# Varying a nanobody against a Bradyrhizobium pilus assembly protein

The target is a pilus assembly protein N-terminal domain-containing protein from Bradyrhizobium.

Target sequence: MSGSTSSIELDRSFENILVGNADLIDVHRLGDRLVVVEALAAGSSNLIFVDRRSIAIANIRIIVSNSNAM

Starting nanobody, numbered sequentially along the chain: QVQLVESGGGLVQTGDSLRLSCAASGRTFSVQVYGWFRQAPGKERELVAAINWVGGNTYYADFAKGRFTISRDNAKNMLYLRMSSLKPEDTAVYYCAAGRSRSIPLNPSNWDYWGQGTQVTVSS

A model of the two together, with the target as the first chain:
Amino acid sequence: MSGSTSSIELDRSFENILVGNADLIDVHRLGDRLVVVEALAAGSSNLIFVDRRSIAIANIRIIVSNSNAM
Amino acid sequence: QVQLVESGGGLVQTGDSLRLSCAASGRTFSVQVYGWFRQAPGKERELVAAINWVGGNTYYADFAKGRFTISRDNAKNMLYLRMSSLKPEDTAVYYCAAGRSRSIPLNPSNWDYWGQGTQVTVSS
């Protein structure tokens, strides 16, 4: 679903966000533990949150469907 | 348009240190993240380290932690990669890259600008 947004809140602070395919999602930081993910195109991409030691604290697979059910 | 030119590669021995440089020029104000990639013969280009330009947050791949340091000089528009304790498996062409996204793309195709690369060869 293009244009949809979802929020993700982590239990711990992250330093950086790694994106597997930036064509599919856009990521907006709202704080040390909170992001908003905007869907851009159908497909799948990993979203990996890392701490200041570059250790993954979460690895989330984002699936964007090309559904236009209104 | 952003141009990136790497330098500092060469032939070194196992255990040596080497500093790579990347000069950025052109419309660099739109760049949000810089990174170093490497490509060994027969392998895919892989992210080594990245730095968010404004905040200075750094990321390192597992193989680079504790041995490599990414840094920047904002006044000179220079990006650096200091590599220490080099091993034969670090042999690769190293590329400087720049992106307009604040997040760090793992896929090389999501980076907007690339240098031509500099060869690093580590002999045993």

All structures here are computed, and each change in binding is a model's prediction about the interface, not a measurement.

## 1. Position 59

The first variant has histidine in place of Tyr59, a CDR2 residue that rests against the target's Leu18, Val50 and Ser54. It ranks about the same as the starting nanobody, which remains the working design. Histidine keeps all three contacts and adds a hydrogen bond to Ser54, so a smaller ring seems able to cover this patch.

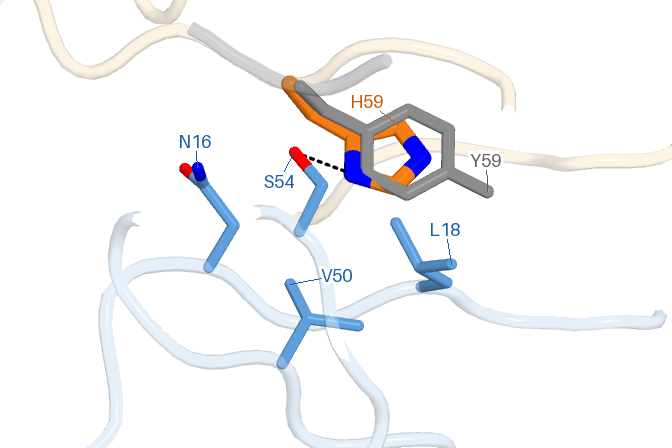
Histidine (orange) in place of Tyr59 (gray), with target residues Asn16, Leu18, Val50 and Ser54 in blue. Dashes in these pictures mark polar contacts in a single prediction; the description keeps to bonds found in a majority of the models.

## 2. Position 52

Threonine goes in place of Asn52, which hydrogen-bonds from CDR2 to the target's Asn16. Predicted binding hardly moves, and the replacement is not kept. Threonine only grazes Asn16, while the binder's Arg102 and Ser103 pick up contacts with target His28 and Val19, respectively. The lost bond may be dispensable, or those gains may offset it.

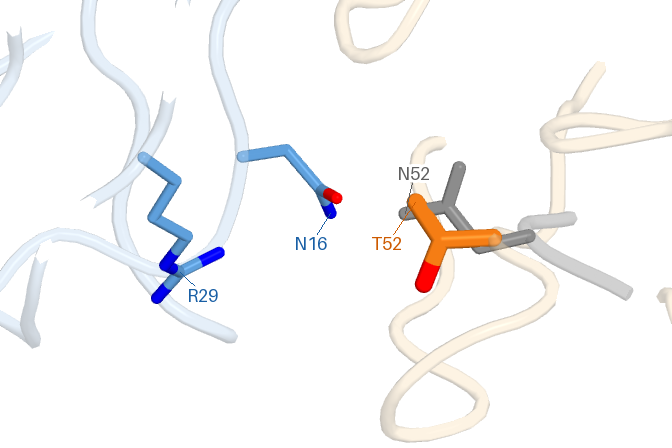
Threonine in place of Asn52, near target Asn16 and Arg29.

## 3. Positions 59 and 106

This variant pairs leucine in place of Tyr59 with valine in place of Leu106. Both original side chains touch target Leu18, and Leu106, in CDR3, also makes a backbone hydrogen bond with target Val19. It ranks far worse, and the model cannot place the nanobody reliably. Trimming two side chains around Leu18 could leave it poorly covered, though their effects cannot be separated.

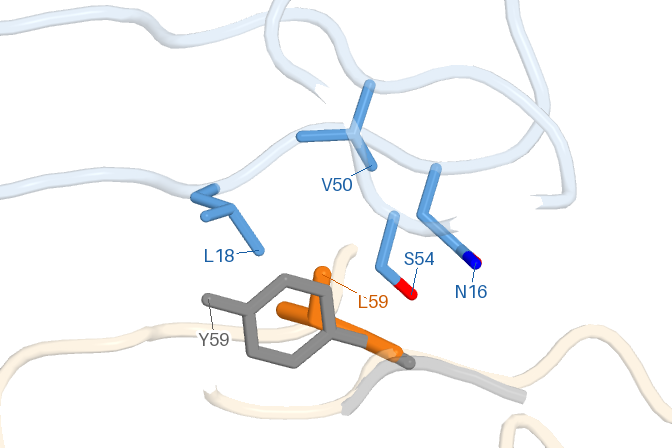
Leucine in place of Tyr59, laid onto the earlier design's pose, with target Asn16, Leu18, Val50 and Ser54.

## 4. Positions 52 and 105

Next come aspartate in place of Asn52, the partner of target Asn16, and glycine in place of Pro105, which only brushes target Val19. Binding is predicted to be far worse, with no dependable arrangement of the complex. Glycine might loosen CDR3, or the new charge might be unwelcome; either could be responsible.

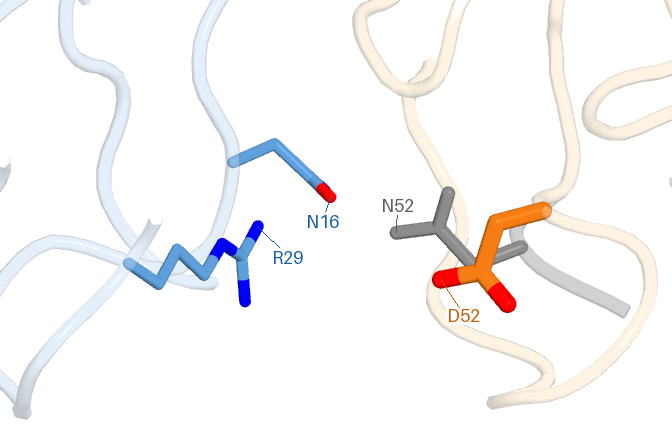
Aspartate in place of Asn52, beside target Asn16 and Arg29.

## 5. Positions 55 and 57

CDR2 takes arginine in place of Gly55 and serine in place of Asn57. The glycine has no consistent target contact, while the asparagine lies against target Glu15 and hydrogen-bonds to its backbone. The variant ranks better and becomes the working design.

Arg55 now bonds to the Glu15 backbone and touches target Arg29, despite their like charges. Ser57 stays against Glu15 and bonds to target Asn16. In CDR3, Arg102 gains a salt bridge to target Asp26 and contact with His28, and Ser103 meets target Val19. The richer polar network may explain the gain, but neither replacement can claim it alone.

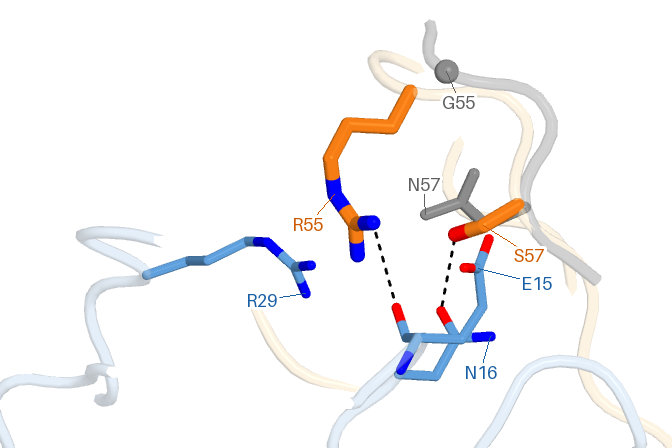
Arginine in place of Gly55 and serine in place of Asn57, with target Glu15, Asn16 and Arg29.

## 6. Position 104

Here tyrosine stands in place of Ile104. This CDR3 residue sits against the target's Asn16 and Leu18, and its backbone hydrogen-bonds to those of Ile17 and Val19, as in a β-sheet. The variant is predicted to bind far worse, and its placement is uncertain. A bulky ring probably cannot fit while the two backbones stay paired.

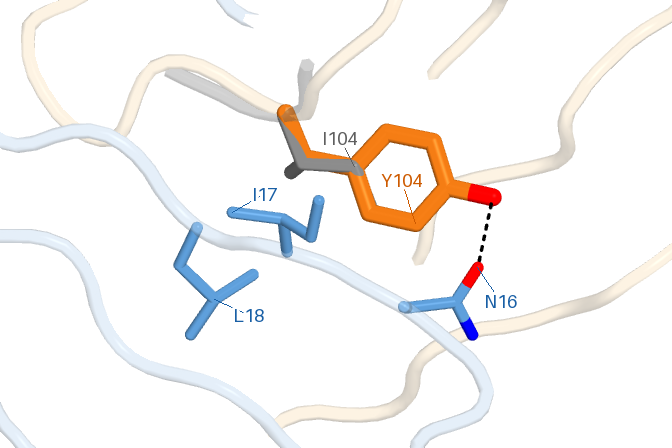
Tyrosine in place of Ile104, with target Asn16, Ile17 and Leu18.

## 7. Positions 59 and 104

Arginine in place of Tyr59 is combined with valine in place of Ile104, changing two side chains that meet target Leu18. The pair ranks far worse and yields no trustworthy complex. Arginine brings charge to a largely nonpolar patch and valine offers one carbon fewer, so either might weaken the packing.

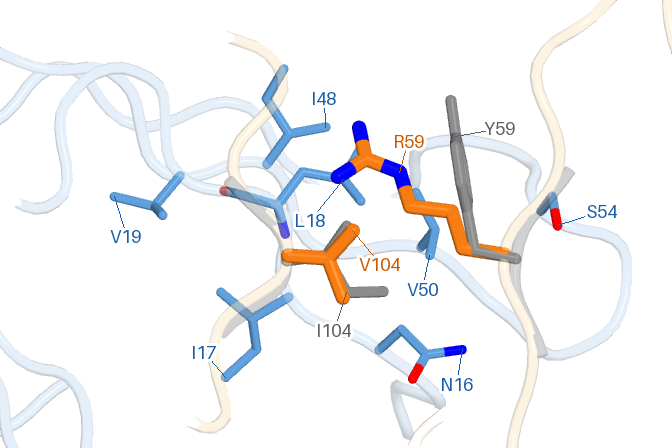
Arginine in place of Tyr59 and valine in place of Ile104, laid onto the earlier design's pose, with target residues including Leu18, Val50 and Ser54.

## 8. Position 102

Glutamate in place of Arg102 reverses the charge of a CDR3 residue that forms a salt bridge with target Asp26 and touches His28. Predicted binding is better, and Glu102 joins the working design.

Glutamate lies against target His28 and Arg29 and hydrogen-bonds to the Arg29 backbone. The salt bridge is gone, as are the contacts of binder Ser103 and Pro105 with target Val19. With the binder's Arg55 already close to Arg29, an acid may ease the local crowding of positive charge.

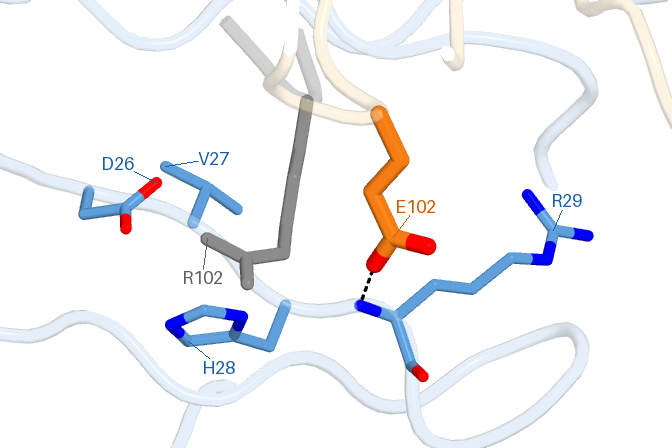
Glutamate in place of Arg102, with target Asp26, Val27, His28 and Arg29.

## 9. Position 106

This variant carries tyrosine in place of Leu106, which touches target Leu18 and pairs with the Val19 backbone. It ranks worse and is set aside. Tyrosine preserves both interactions and also lies against target Val19, Gly20 and Ile48, while binder Ser103 regains Val19. These added contacts do not explain the loss; perhaps the ring is an awkward fit.

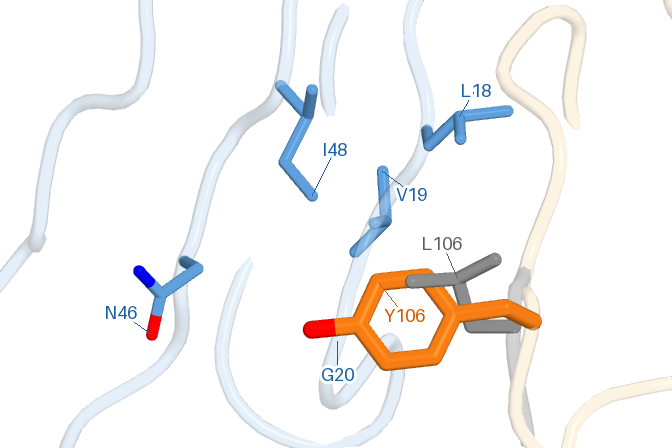
Tyrosine in place of Leu106, with target Leu18, Val19, Gly20, Asn46 and Ile48.

## 10. Positions 104 and 110

CDR3 receives leucine in place of Ile104, at the backbone pairing, and tyrosine in place of Asn110. The asparagine touches target Ala22 and hydrogen-bonds to its backbone and to Asp23. Together they are predicted to bind far worse.

Leu104 retains isoleucine's contacts. Tyr110 spreads over target Asn21, Ala22 and Asp23, but trades both original hydrogen bonds for one to Asn21, and binder Glu102 slips off target His28. Losing those bonds is a plausible cost, although leucine's different shape may also matter.

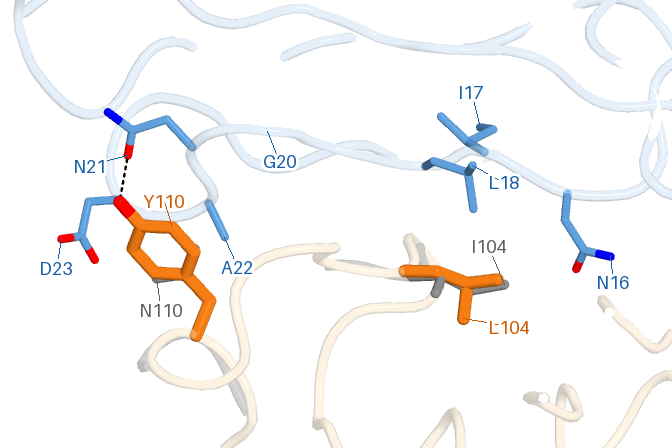
Leucine in place of Ile104 and tyrosine in place of Asn110, with target Asn16 to Leu18 and Gly20 to Asp23.

## 11. Position 104

Tyrosine in place of Ile104 returns, now with Glu102 present; the isoleucine still lies against target Asn16 and Leu18. Again the variant ranks far worse, and the model finds no convincing way to dock it. The repetition supports the idea that space here is tight.

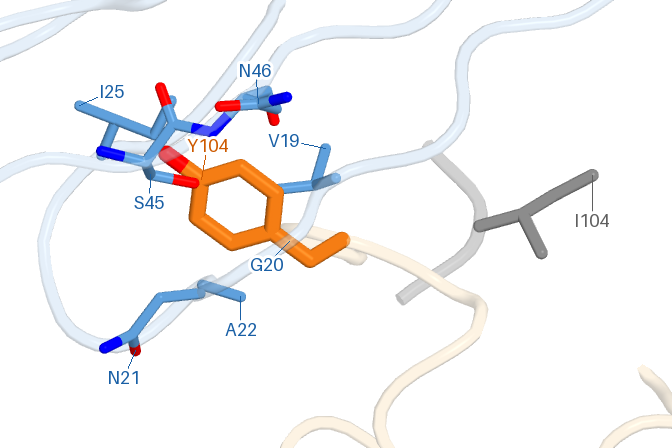
Tyrosine in place of Ile104, laid onto the earlier design's pose, with target residues including Val19, Gly20, Asn21 and Ala22.

## 12. Position 106

Phenylalanine in place of Leu106 puts a ring without a hydroxyl where leucine meets target Leu18 and the Val19 backbone. The prediction is for worse binding. Phenylalanine holds those contacts and reaches target Ile48, and binder Ser103 and Pro105 return to Val19. Since tyrosine also ranks worse, the ring itself is the likelier difficulty, though the contacts do not show why.

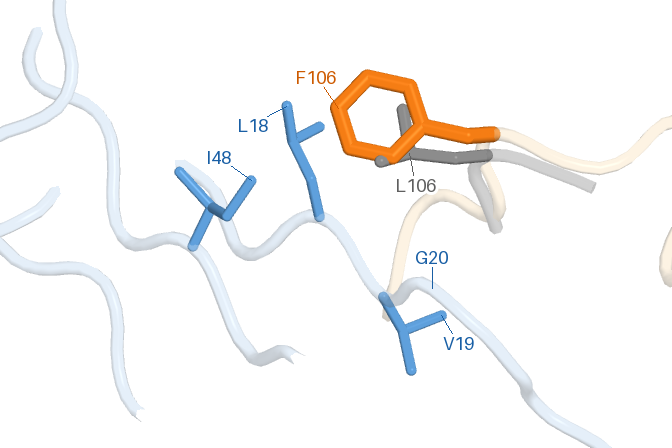
Phenylalanine in place of Leu106, with target Leu18, Val19, Gly20 and Ile48.

## 13. Position 104

Proline goes in place of Ile104, whose backbone bonds to target Ile17 and Val19. This ranks far worse, leaving the nanobody's position unresolved. Proline has no amide hydrogen to donate and constrains the chain, so it probably breaks the strand pairing.

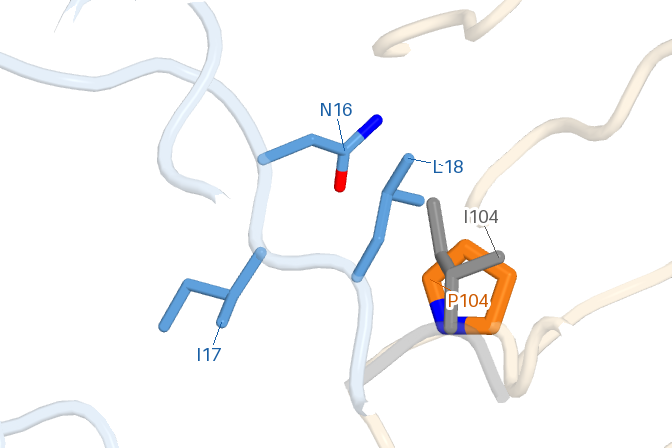
Proline in place of Ile104, with target Asn16, Ile17 and Leu18.

## 14. Positions 58 and 103

The replacements are glutamine in place of Thr58, whose backbone hydrogen-bonds to target Asn16, and tyrosine in place of Ser103, which only skims target Ile17, Val19 and Val27. The variant is predicted to bind better, and both are carried into the working design.

Gln58 makes the same backbone bond. Tyr103 settles against target Ile17, Val19, Ala22, Asp26 and Val27, and binder Leu106 gains side contact with Val19. Covering this mostly nonpolar surface is a plausible source of the gain, but tyrosine is not tested alone.

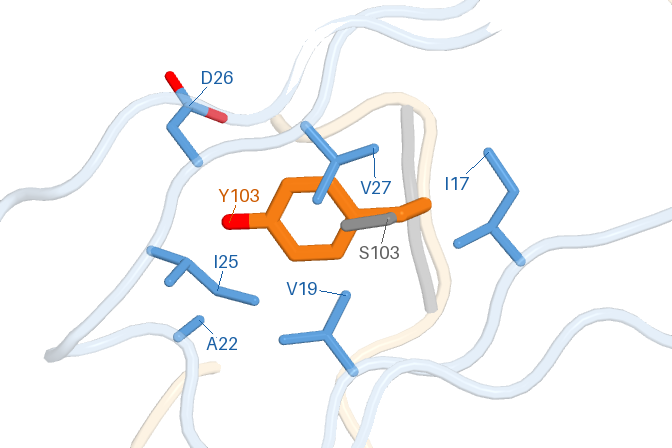
Tyrosine in place of Ser103, with target Ile17, Val19, Ala22, Ile25, Asp26 and Val27.

## 15. Positions 104 and 106

Leucine in place of Ile104 now accompanies asparagine in place of Leu106. Both original residues pair with the target backbone and touch its Leu18, and Leu106 also lies against Val19 and Gly20. The result ranks far worse, with no reliable model of the complex. A polar amide probably suits this nonpolar surface poorly, but Leu104 is also present in variant 10 and may share the cost.

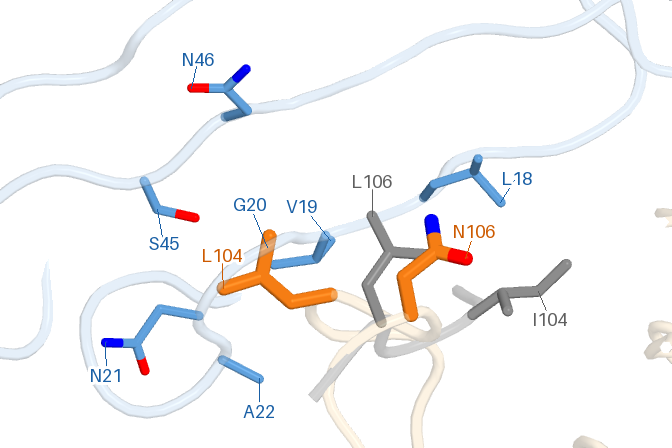
Leucine in place of Ile104 and asparagine in place of Leu106, laid onto the earlier design's pose, with target residues including Leu18, Val19 and Gly20.

## 16. Positions 58 and 59

This variant has lysine in place of Gln58, the backbone partner of target Asn16, and phenylalanine in place of Tyr59, which covers target Leu18, Val50 and Ser54. It ranks level with the working design, so neither is adopted. Both positions keep their contacts, as expected if 58 acts through its backbone and 59 through its ring.

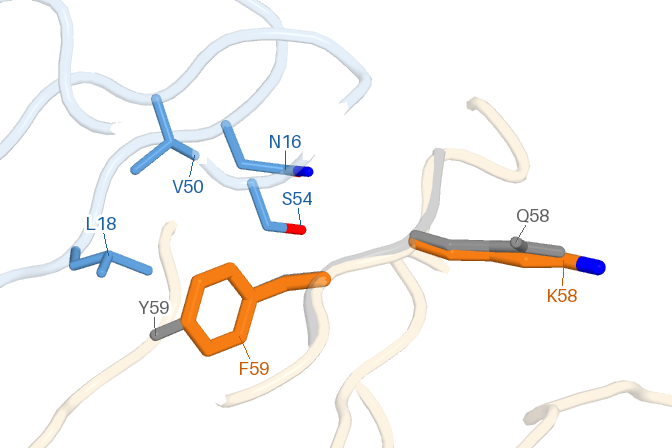
Lysine in place of Gln58 and phenylalanine in place of Tyr59, with target Asn16, Leu18, Val50 and Ser54.

## 17. Position 59

Phenylalanine in place of Tyr59 now appears alone, removing just the hydroxyl from the ring over target Leu18, Val50 and Ser54. Predicted binding is essentially unchanged, and tyrosine stays. All three contacts persist, suggesting that the hydroxyl adds little and that Lys58 in variant 16 is roughly neutral too.

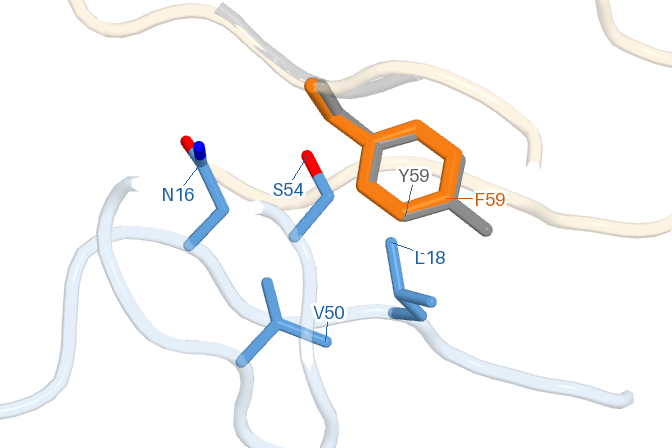
Phenylalanine in place of Tyr59, with target Asn16, Leu18, Val50 and Ser54.

## 18. Positions 58 and 106

Glutamate in place of Gln58, beside target Asn16, comes with asparagine in place of Leu106, which lies against target Leu18, Val19 and Gly20. The combination ranks far worse. Both backbone hydrogen bonds survive, but Asn106 loses all of leucine's packing, and binder Tyr103 leaves target Ile17. That lost nonpolar contact is the likelier cause, though an effect of the new acid cannot be excluded.

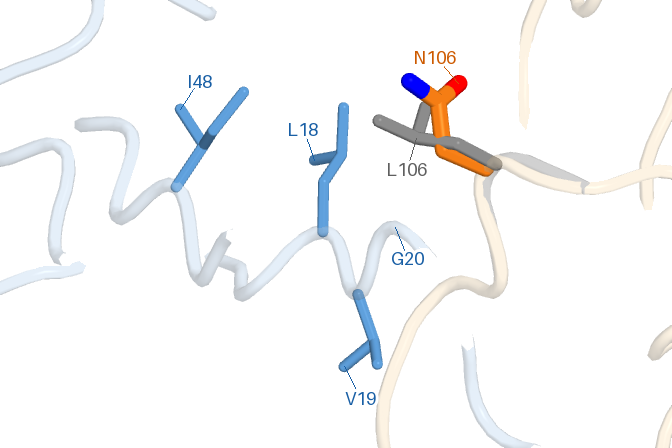
Asparagine in place of Leu106, with target Leu18, Val19, Gly20 and Ile48.

## What this target wants from a binder

The best design is variant 14, which differs from the start by Arg55, Ser57, Gln58, Glu102 and Tyr103. It ranks far better than the starting nanobody, and its interface is predicted with confidence.

Its sequence: QVQLVESGGGLVQTGDSLRLSCAASGRTFSVQVYGWFRQAPGKERELVAAINWVRGSQYYADFAKGRFTISRDNAKNMLYLRMSSLKPEDTAVYYCAAGRSEYIPLNPSNWDYWGQGTQVTVSS

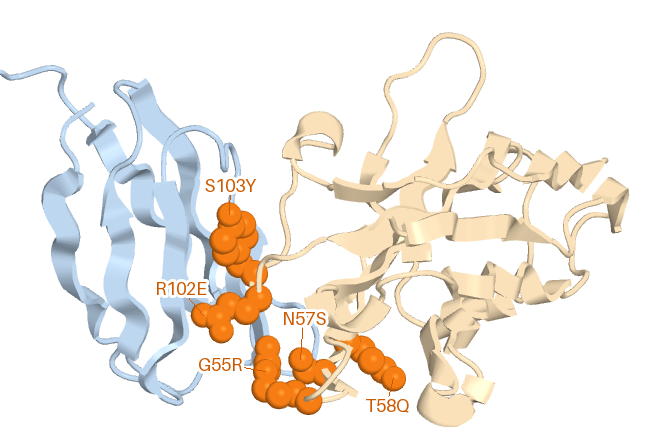
The final complex, with the target in pale blue, the binder in pale orange and the side chains that differ from the start as orange spheres.

The predictions favor a CDR3 that pairs with the target backbone at Ile17 and Val19, with binder Ile104, Leu106 and Tyr59 gathered around target Leu18. Isoleucine is preferred at 104 and leucine at 106. Position 59 accepts tyrosine, phenylalanine or histidine about equally. The room for a large ring appears to be at 103, over target Ile17, Val19 and Val27.

Around this core, the favored contacts are mostly polar. Binder Arg55 and Ser57, as a pair, engage target Glu15 and Asn16, and Glu102 is preferred to arginine beside target His28 and Arg29. Binder Asn110 bonds to target Ala22 and Asp23, while framework Tyr60 and Lys65 hold the target loop at Ser54. Position 58 bonds through its backbone and takes glutamine or lysine.

The clearest things to avoid are tyrosine or proline at 104 and aromatic rings at 106. Valine or leucine at 104, valine or asparagine at 106, and leucine or arginine at 59 are suspect, but appear only in pairs, as do Asp52, Glu58, Gly105 and Tyr110. Around target Leu18, the predictions seem to favor a close nonpolar fit over sheer contact area.